Engineer: An aspartate on a helix sits amid the site on our target, a MoaD/ThiS family protein from Chloroflexota. The binder is a nanobody.

Target sequence: MQVQVKLGEPLWRAIGRRRVTLTWPDGAEVTVVDVLARLAAEDPAFEAAYSGESLSSPAPYRLFVDSIPVETACLPPGPVLVDGQTLFILLPAIGG

Starting nanobody: QVQLQESGGGLVQAGGSLRLSCAASGRTDSLYAMGWFRKAPGKEREFVAAIYLKLGFIYYADSVKGRFAFSRDNAKNTVYLQMNSLKPEDTAVYYCVADVDPALTNRRPEYYDYWGQGTQVTVSS

Analyst: That is target D34, which meets binder Y52 and Y59 from CDR2 and R107 from CDR3. Numbering is sequential along each chain, without an antibody scheme. All structures and binding effects here are computed, and none is measured. Each step mutates the current lead, the best nanobody so far.

Engineer: Give me a call on Y52H/L104E: keep, cut, or indifferent?

Analyst: Cut; predicted binding worsens greatly. Binder Y52 lies against target V33, D34 and A37 and hydrogen-bonds to D34, while L104 in CDR3 touches target P25. The variant has no reliable pose, but a shorter ring and a charge beside proline could both fit poorly.

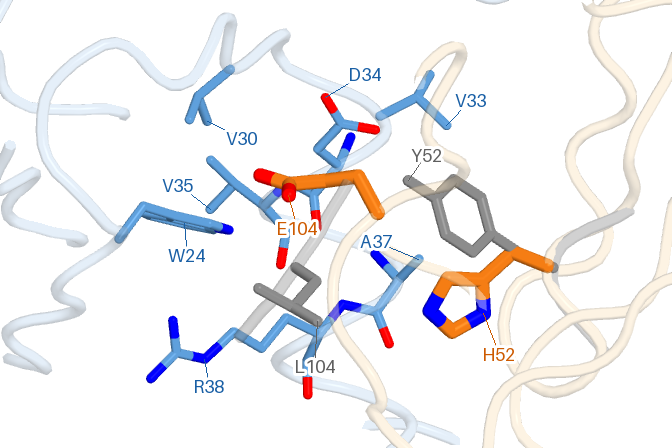
Y52H/L104E overlaid on the earlier pose near target V33, D34 and A37, with old side chains gray, new ones orange and target residues blue. Dashes in these pictures mark polar contacts in a single prediction; the discussion ignores those that don't recur across predictions.

Engineer: True or false: relative to the current lead, F57I/Y59R would favor binding.

Analyst: False; it is predicted to disfavor binding strongly. In CDR2, F57 covers target V33 and L36, and Y59 hydrogen-bonds to target T31 and D34 while resting on V33 and P77. No dependable pose emerges, perhaps because this largely nonpolar patch loses both rings.

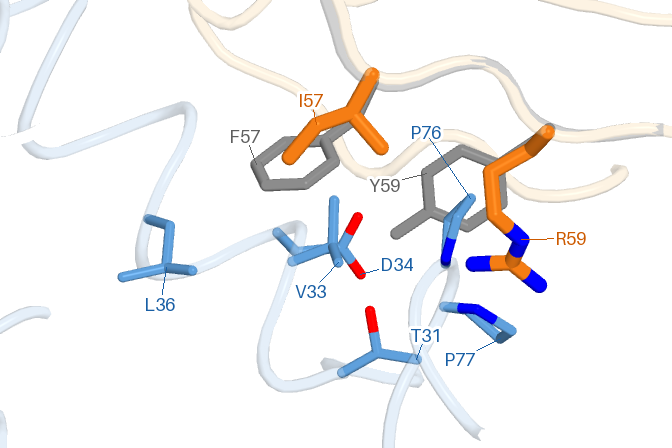
F57I/Y59R overlaid on the earlier pose near target T31, V33, D34 and L36.

Engineer: Is K54R/R107W deleterious to binding?

Analyst: Yes, severely so in the prediction. K54 in CDR2 contacts target A40, A41 and E47. Binder R107 forms a salt bridge with target D34 and a hydrogen bond to the E29 backbone. The variant cannot be placed confidently; arginine preserves the charge at 54, but tryptophan cannot replace that bridge.

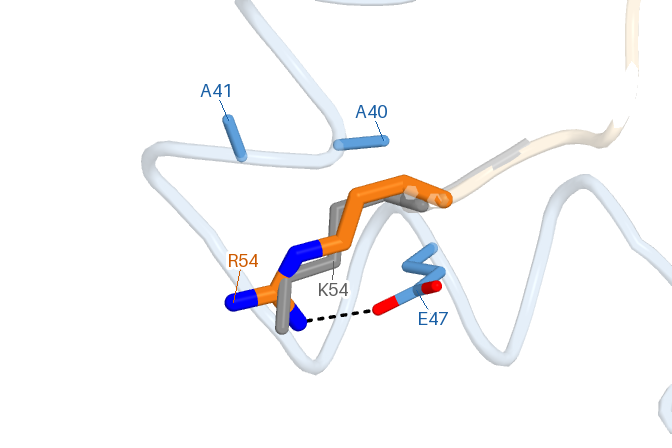
K54R beside target A40, A41 and E47.

Engineer: Following F57Y/L104F, how does the binder compare with the current lead?

Analyst: It is predicted to bind comparably, so the lead stays. Binder Y57 retains target V33 and L36 and adds P76, while binder F104 still meets target P25. Both positions seem to accept substitutes that preserve nonpolar packing.

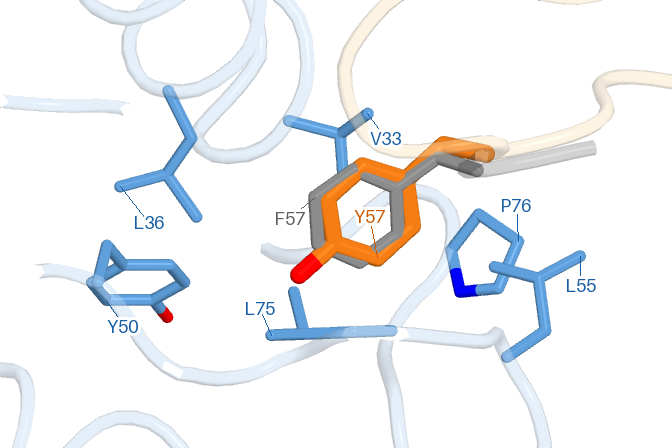
F57Y beside target V33, L36 and P76.

Engineer: Does the Y32R/N106Y variant lose affinity?

Analyst: Yes, much of its predicted affinity is lost. Y32 in CDR1 lies along target A37, R38 and A41, hydrogen-bonding to the R38 backbone, whereas N106 in CDR3 only grazes target D34. The new pose is uncertain; repulsion from target R38 or crowding near D34 could be responsible.

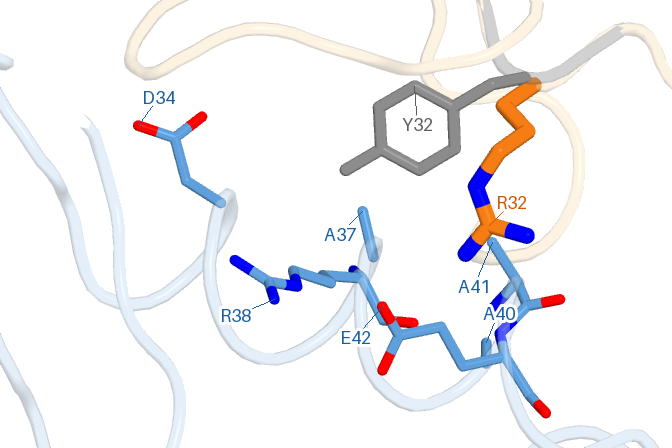
Y32R overlaid on the earlier pose near target A37, R38 and A41.

Engineer: Keep, cut, or indifferent on T105L/R107Q?

Analyst: Cut; modelled binding worsens, with no trustworthy pose. T105 in CDR3 only skims target W24, E29, V30 and D34. Glutamine at 107 lacks the charge to pair with target D34, a plausible cause, though leucine's effect cannot be separated.

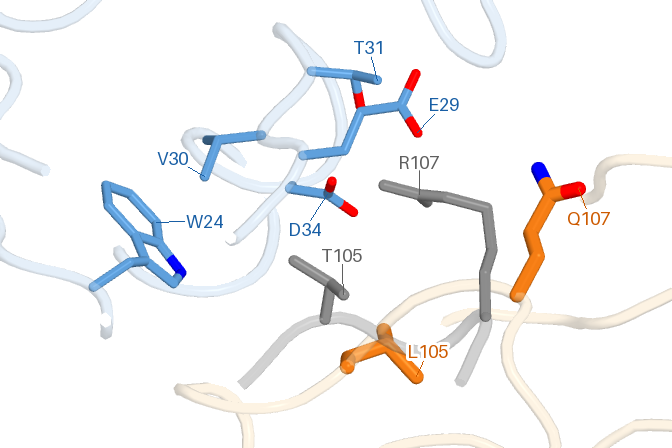
T105L/R107Q beside target W24, E29 and D34.

Engineer: True or false: Y32W/Y52K would favor binding.

Analyst: False; it is expected to disfavor binding heavily. Both binder tyrosines combine packing on the target helix with a hydrogen bond. Tryptophan is bulkier and lysine has no ring, so either may spoil that fit, but no reliable pose shows how.

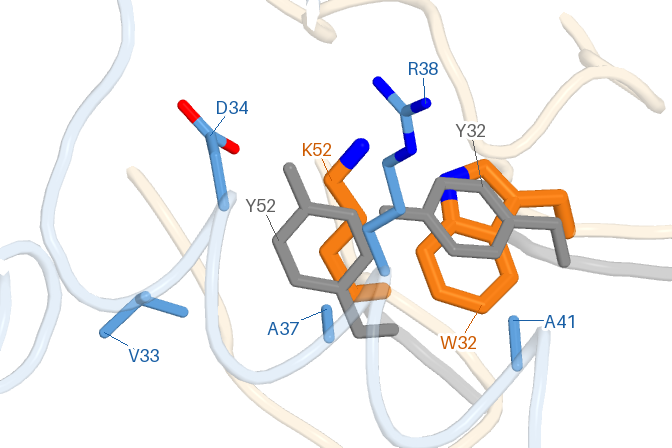
Y32W/Y52K beside target D34, A37 and R38.

Engineer: Is K54H/A103K deleterious to binding?

Analyst: No; it is predicted to be advantageous, and both mutations enter the current lead. Binder H54 keeps the contacts with target A40, A41 and E47 and adds a hydrogen bond to E47. In CDR3, A103 only brushes target T23, W24, P25 and R38, while K103 makes a backbone hydrogen bond to target W24. Either new bond could explain the gain.

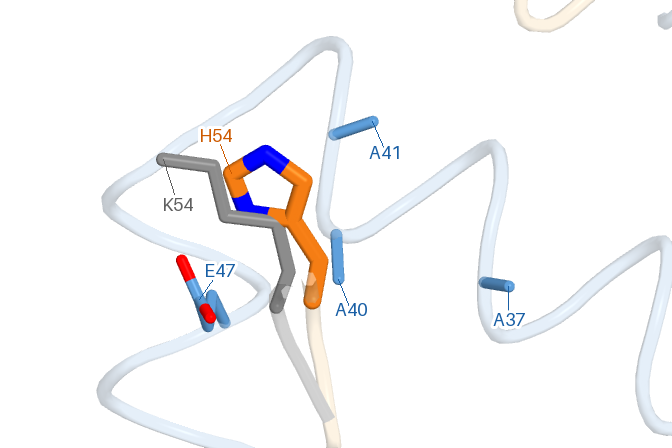
K54H beside target A40, A41 and E47.

Engineer: Following Y32N/R107S, how does the binder compare with that lead?

Analyst: It is predicted to bind worse. Binder N32 scarcely reaches target A41, and S107 has no lasting contact, so both seem too short to replace the originals. Binder T105 gains packing against target V30, but binder Y59 loses its hydrogen bond to target T31.

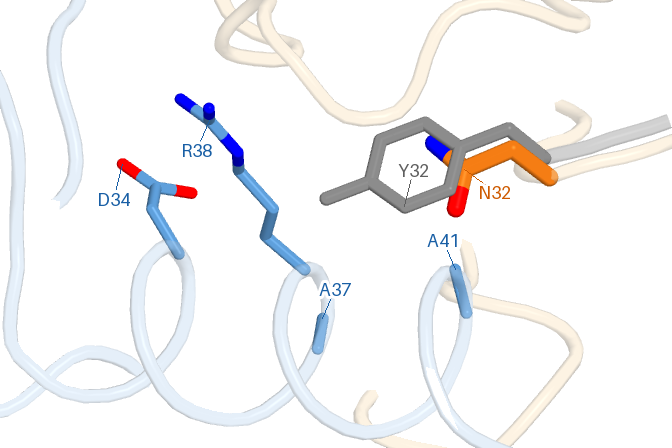
Y32N beside target A37, R38 and A41.

Engineer: Does the D99L/T105I variant lose affinity?

Analyst: No, it gains predicted affinity, and both CDR3 mutations carry forward. In the lead, binder T105 rests against target D34; I105 reaches target A28 too, plausibly through its larger nonpolar side chain. Neither D99 nor L99 steadily touches the target, so contacts cannot explain any contribution from that position.

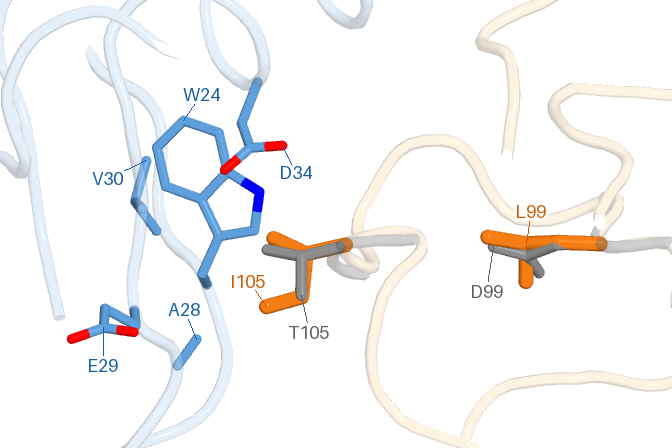
D99L/T105I with target A28, V30 and D34.

Engineer: Give me a call on Y59I/I105F: keep, cut, or indifferent?

Analyst: Cut; computed binding worsens sharply, and the pose shifts. Binder I59 touches target A41, giving up the tyrosine's hydrogen bonds to target T31 and D34. Binder F105 loses target A28 and D34. The missing hydroxyl or the added bulk could drive the shift.

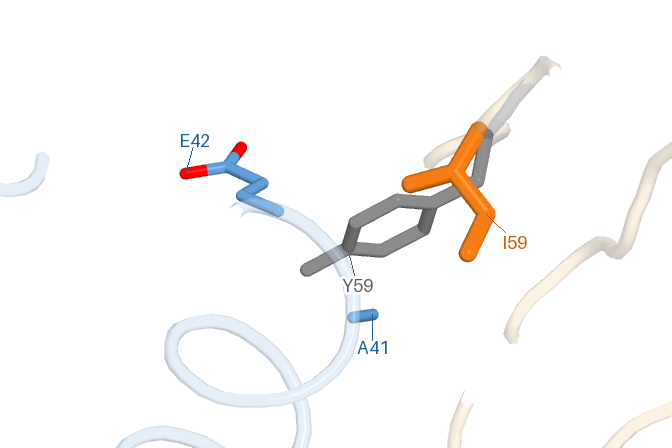
Y59I near target A41 and E42, with the old binder overlaid on the new pose.

Engineer: True or false: I105S/R107H would favor binding.

Analyst: False; the prediction is far weaker binding. Binder S105 merely grazes target W24 and E29, and H107 makes no stable contact. Binder Y59 also loses target T31, V33 and D34, suggesting the disruption spreads around the aspartate. New contacts of binder Y59 and P102, with target P76 and R38 respectively, do not compensate.

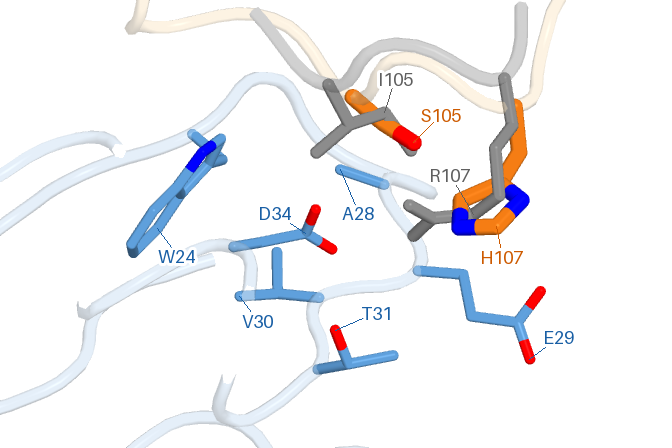
I105S/R107H beside target A28, E29 and D34.

Engineer: Is Y32E/R107N deleterious to binding?

Analyst: Yes, it is predicted to be highly deleterious, and the pose is unresolved. Glutamate removes the ring lying against target A37, R38 and A41, while asparagine removes the charge paired with target D34. Both losses may matter.

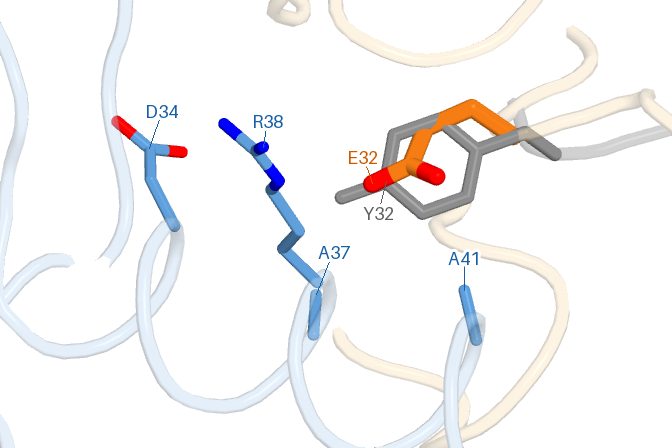
Y32E beside target A37, R38 and A41.

Engineer: Following R107H/R108T, how does the binder compare with the current lead?

Analyst: It is expected to bind worse. Binder H107 has only a faint contact with target E29 and no salt bridge. Its CDR3 neighbor R108 hydrogen-bonds to the backbone of target G27, whereas T108 finds no steady partner. Both replacements probably lack arginine's reach.

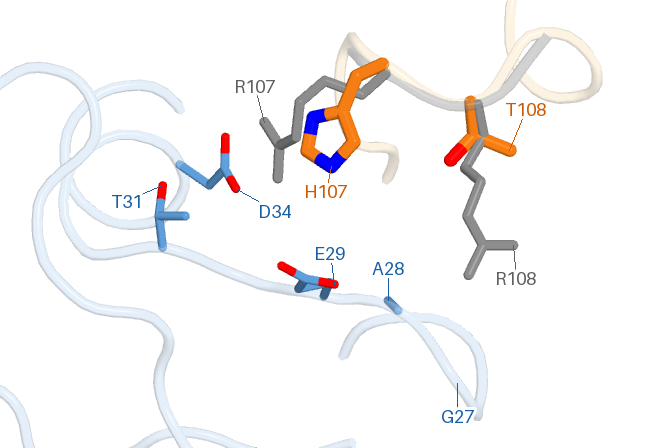
R107H/R108T beside target G27, E29 and D34.

Engineer: Does the H54R/I105T variant lose affinity?

Analyst: No, predicted affinity is preserved, and the lead is unchanged. Binder R54 keeps histidine's packing and forms a salt bridge with target E47. Binder T105 retains target D34 but loses A28, and binder Y59 gains a hydrogen bond to the target D34 backbone. These effects may cancel or each be small. Arginine's acceptability here points to R107W as the likelier problem in K54R/R107W.

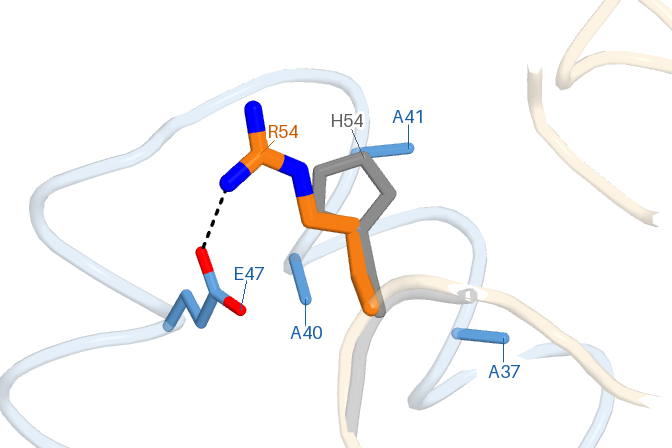
H54R beside target A40, A41 and E47.

Engineer: Keep, cut, or indifferent on H54K/R107T?

Analyst: Cut; predicted binding falls steeply. Binder K54 still packs but lacks the hydrogen bond to target E47, and T107 holds neither target E29 nor D34. Despite some new packing elsewhere, binder P102, K103 and I105 lose target E42, R38 and D34 respectively, suggesting a loosened CDR3.

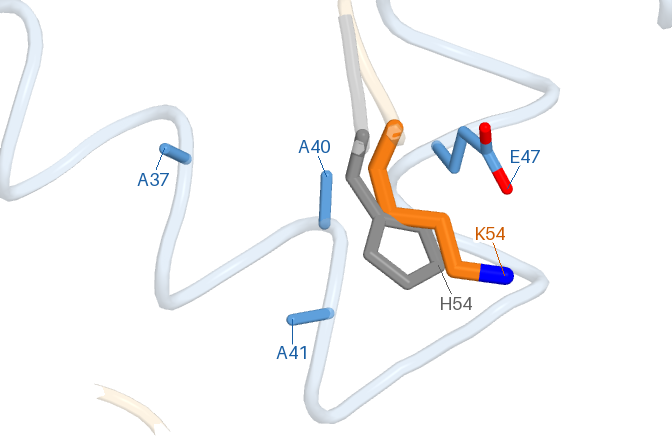
H54K beside target A40, A41 and E47.

Engineer: True or false: Y52K/L55W would favor binding.

Analyst: False; modelled binding is much poorer, with no convincing pose. L55 in CDR2 nestles against target L36, A40 and Y50, where tryptophan may be too large. Lysine at 52 could in principle pair with target D34, but would not reproduce the tyrosine's flat packing surface.

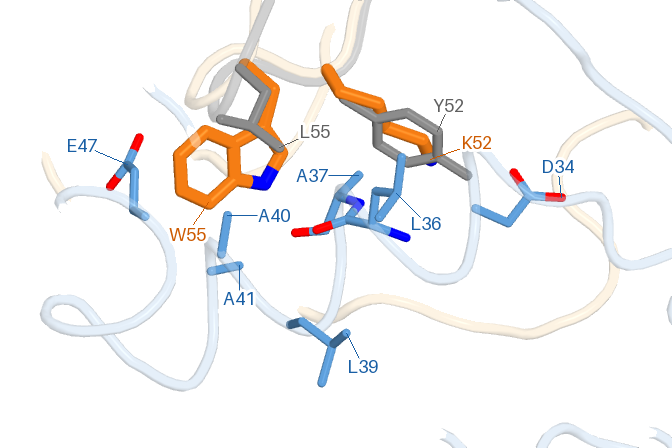
Y52K/L55W overlaid on the earlier pose near target D34, L36 and A40.

Engineer: Is Y52H/Y59N deleterious to binding?

Analyst: Yes, the predicted harm is large. Both tyrosines cover target V33 and hydrogen-bond to D34. Histidine and asparagine can donate hydrogen bonds but may not reach, an inference with no reliable pose to confirm it.

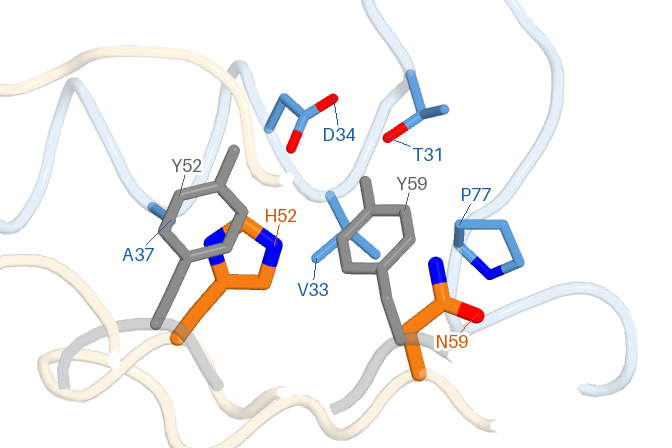
Y52H/Y59N beside target T31, V33 and D34.

Engineer: Following L55F/R107E, how does the binder compare with the current lead?

Analyst: It is predicted to bind far worse. Binder F55 keeps leucine's contacts and adds target F46 and E47, including a backbone hydrogen bond to E47. Binder L104 also gains target W24 and D34. But E107 has no steady contact, and binder P102, K103 and I105 lose their packing on the helix. Charge reversal near target D34 probably outweighs any gain.

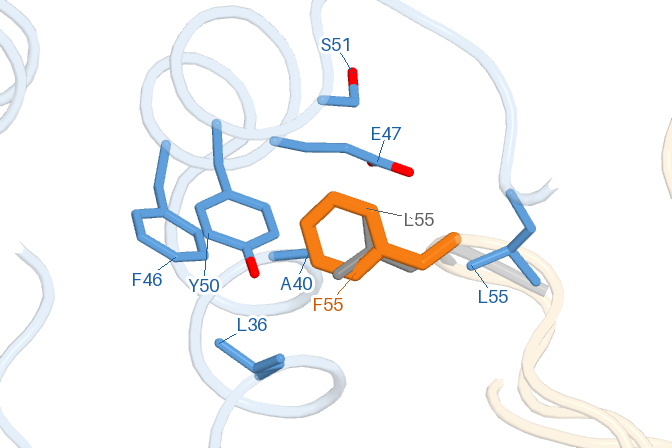
L55F beside target L36, F46, E47 and Y50.

Engineer: Which design comes out best overall?

Analyst: The one carrying K54H/D99L/A103K/T105I, with far better predicted binding than the start and a confidently modelled interface.

Final nanobody: QVQLQESGGGLVQAGGSLRLSCAASGRTDSLYAMGWFRKAPGKEREFVAAIYLHLGFIYYADSVKGRFAFSRDNAKNTVYLQMNSLKPEDTAVYYCVALVDPKLINRRPEYYDYWGQGTQVTVSS

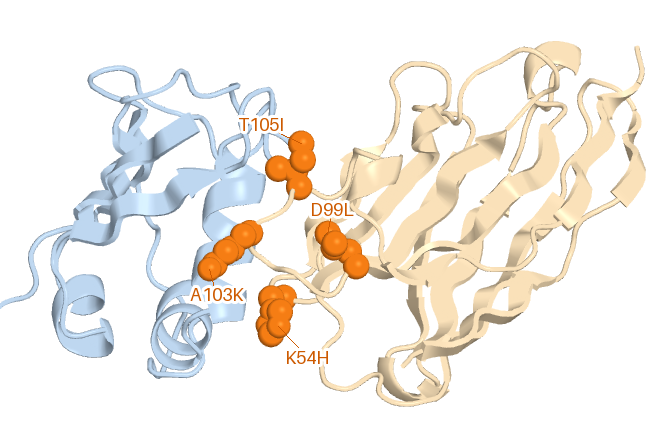
The final complex, with the target pale blue, the binder pale orange and the K54H/D99L/A103K/T105I side chains as orange spheres.

Engineer: What does this target want from a binder?

Analyst: The predictions favor surrounding target D34 with hydrogen bonds from binder Y52 and Y59 and a long, positive side chain at R107. Binder Y32 supplies a ring and a hydrogen bond farther along the helix, L55 and F57 cover its nonpolar face, and R108 reaches the backbone of the adjoining loop.

There appears to be more freedom elsewhere on the binder: histidine or arginine at 54 to engage target E47, phenylalanine or tyrosine at 57, leucine or phenylalanine at 104, and isoleucine or threonine at 105. L99 and K103, which ends up against target R38, belong to the favored combination, though their individual value is unknown.

The predictions argue against replacing binder Y32, Y52, Y59 or R107, even with another aromatic or hydrogen-bonding residue. Mutations come in pairs here, so individual blame is an inference, but every variant that changes one of those residues is predicted to bind worse.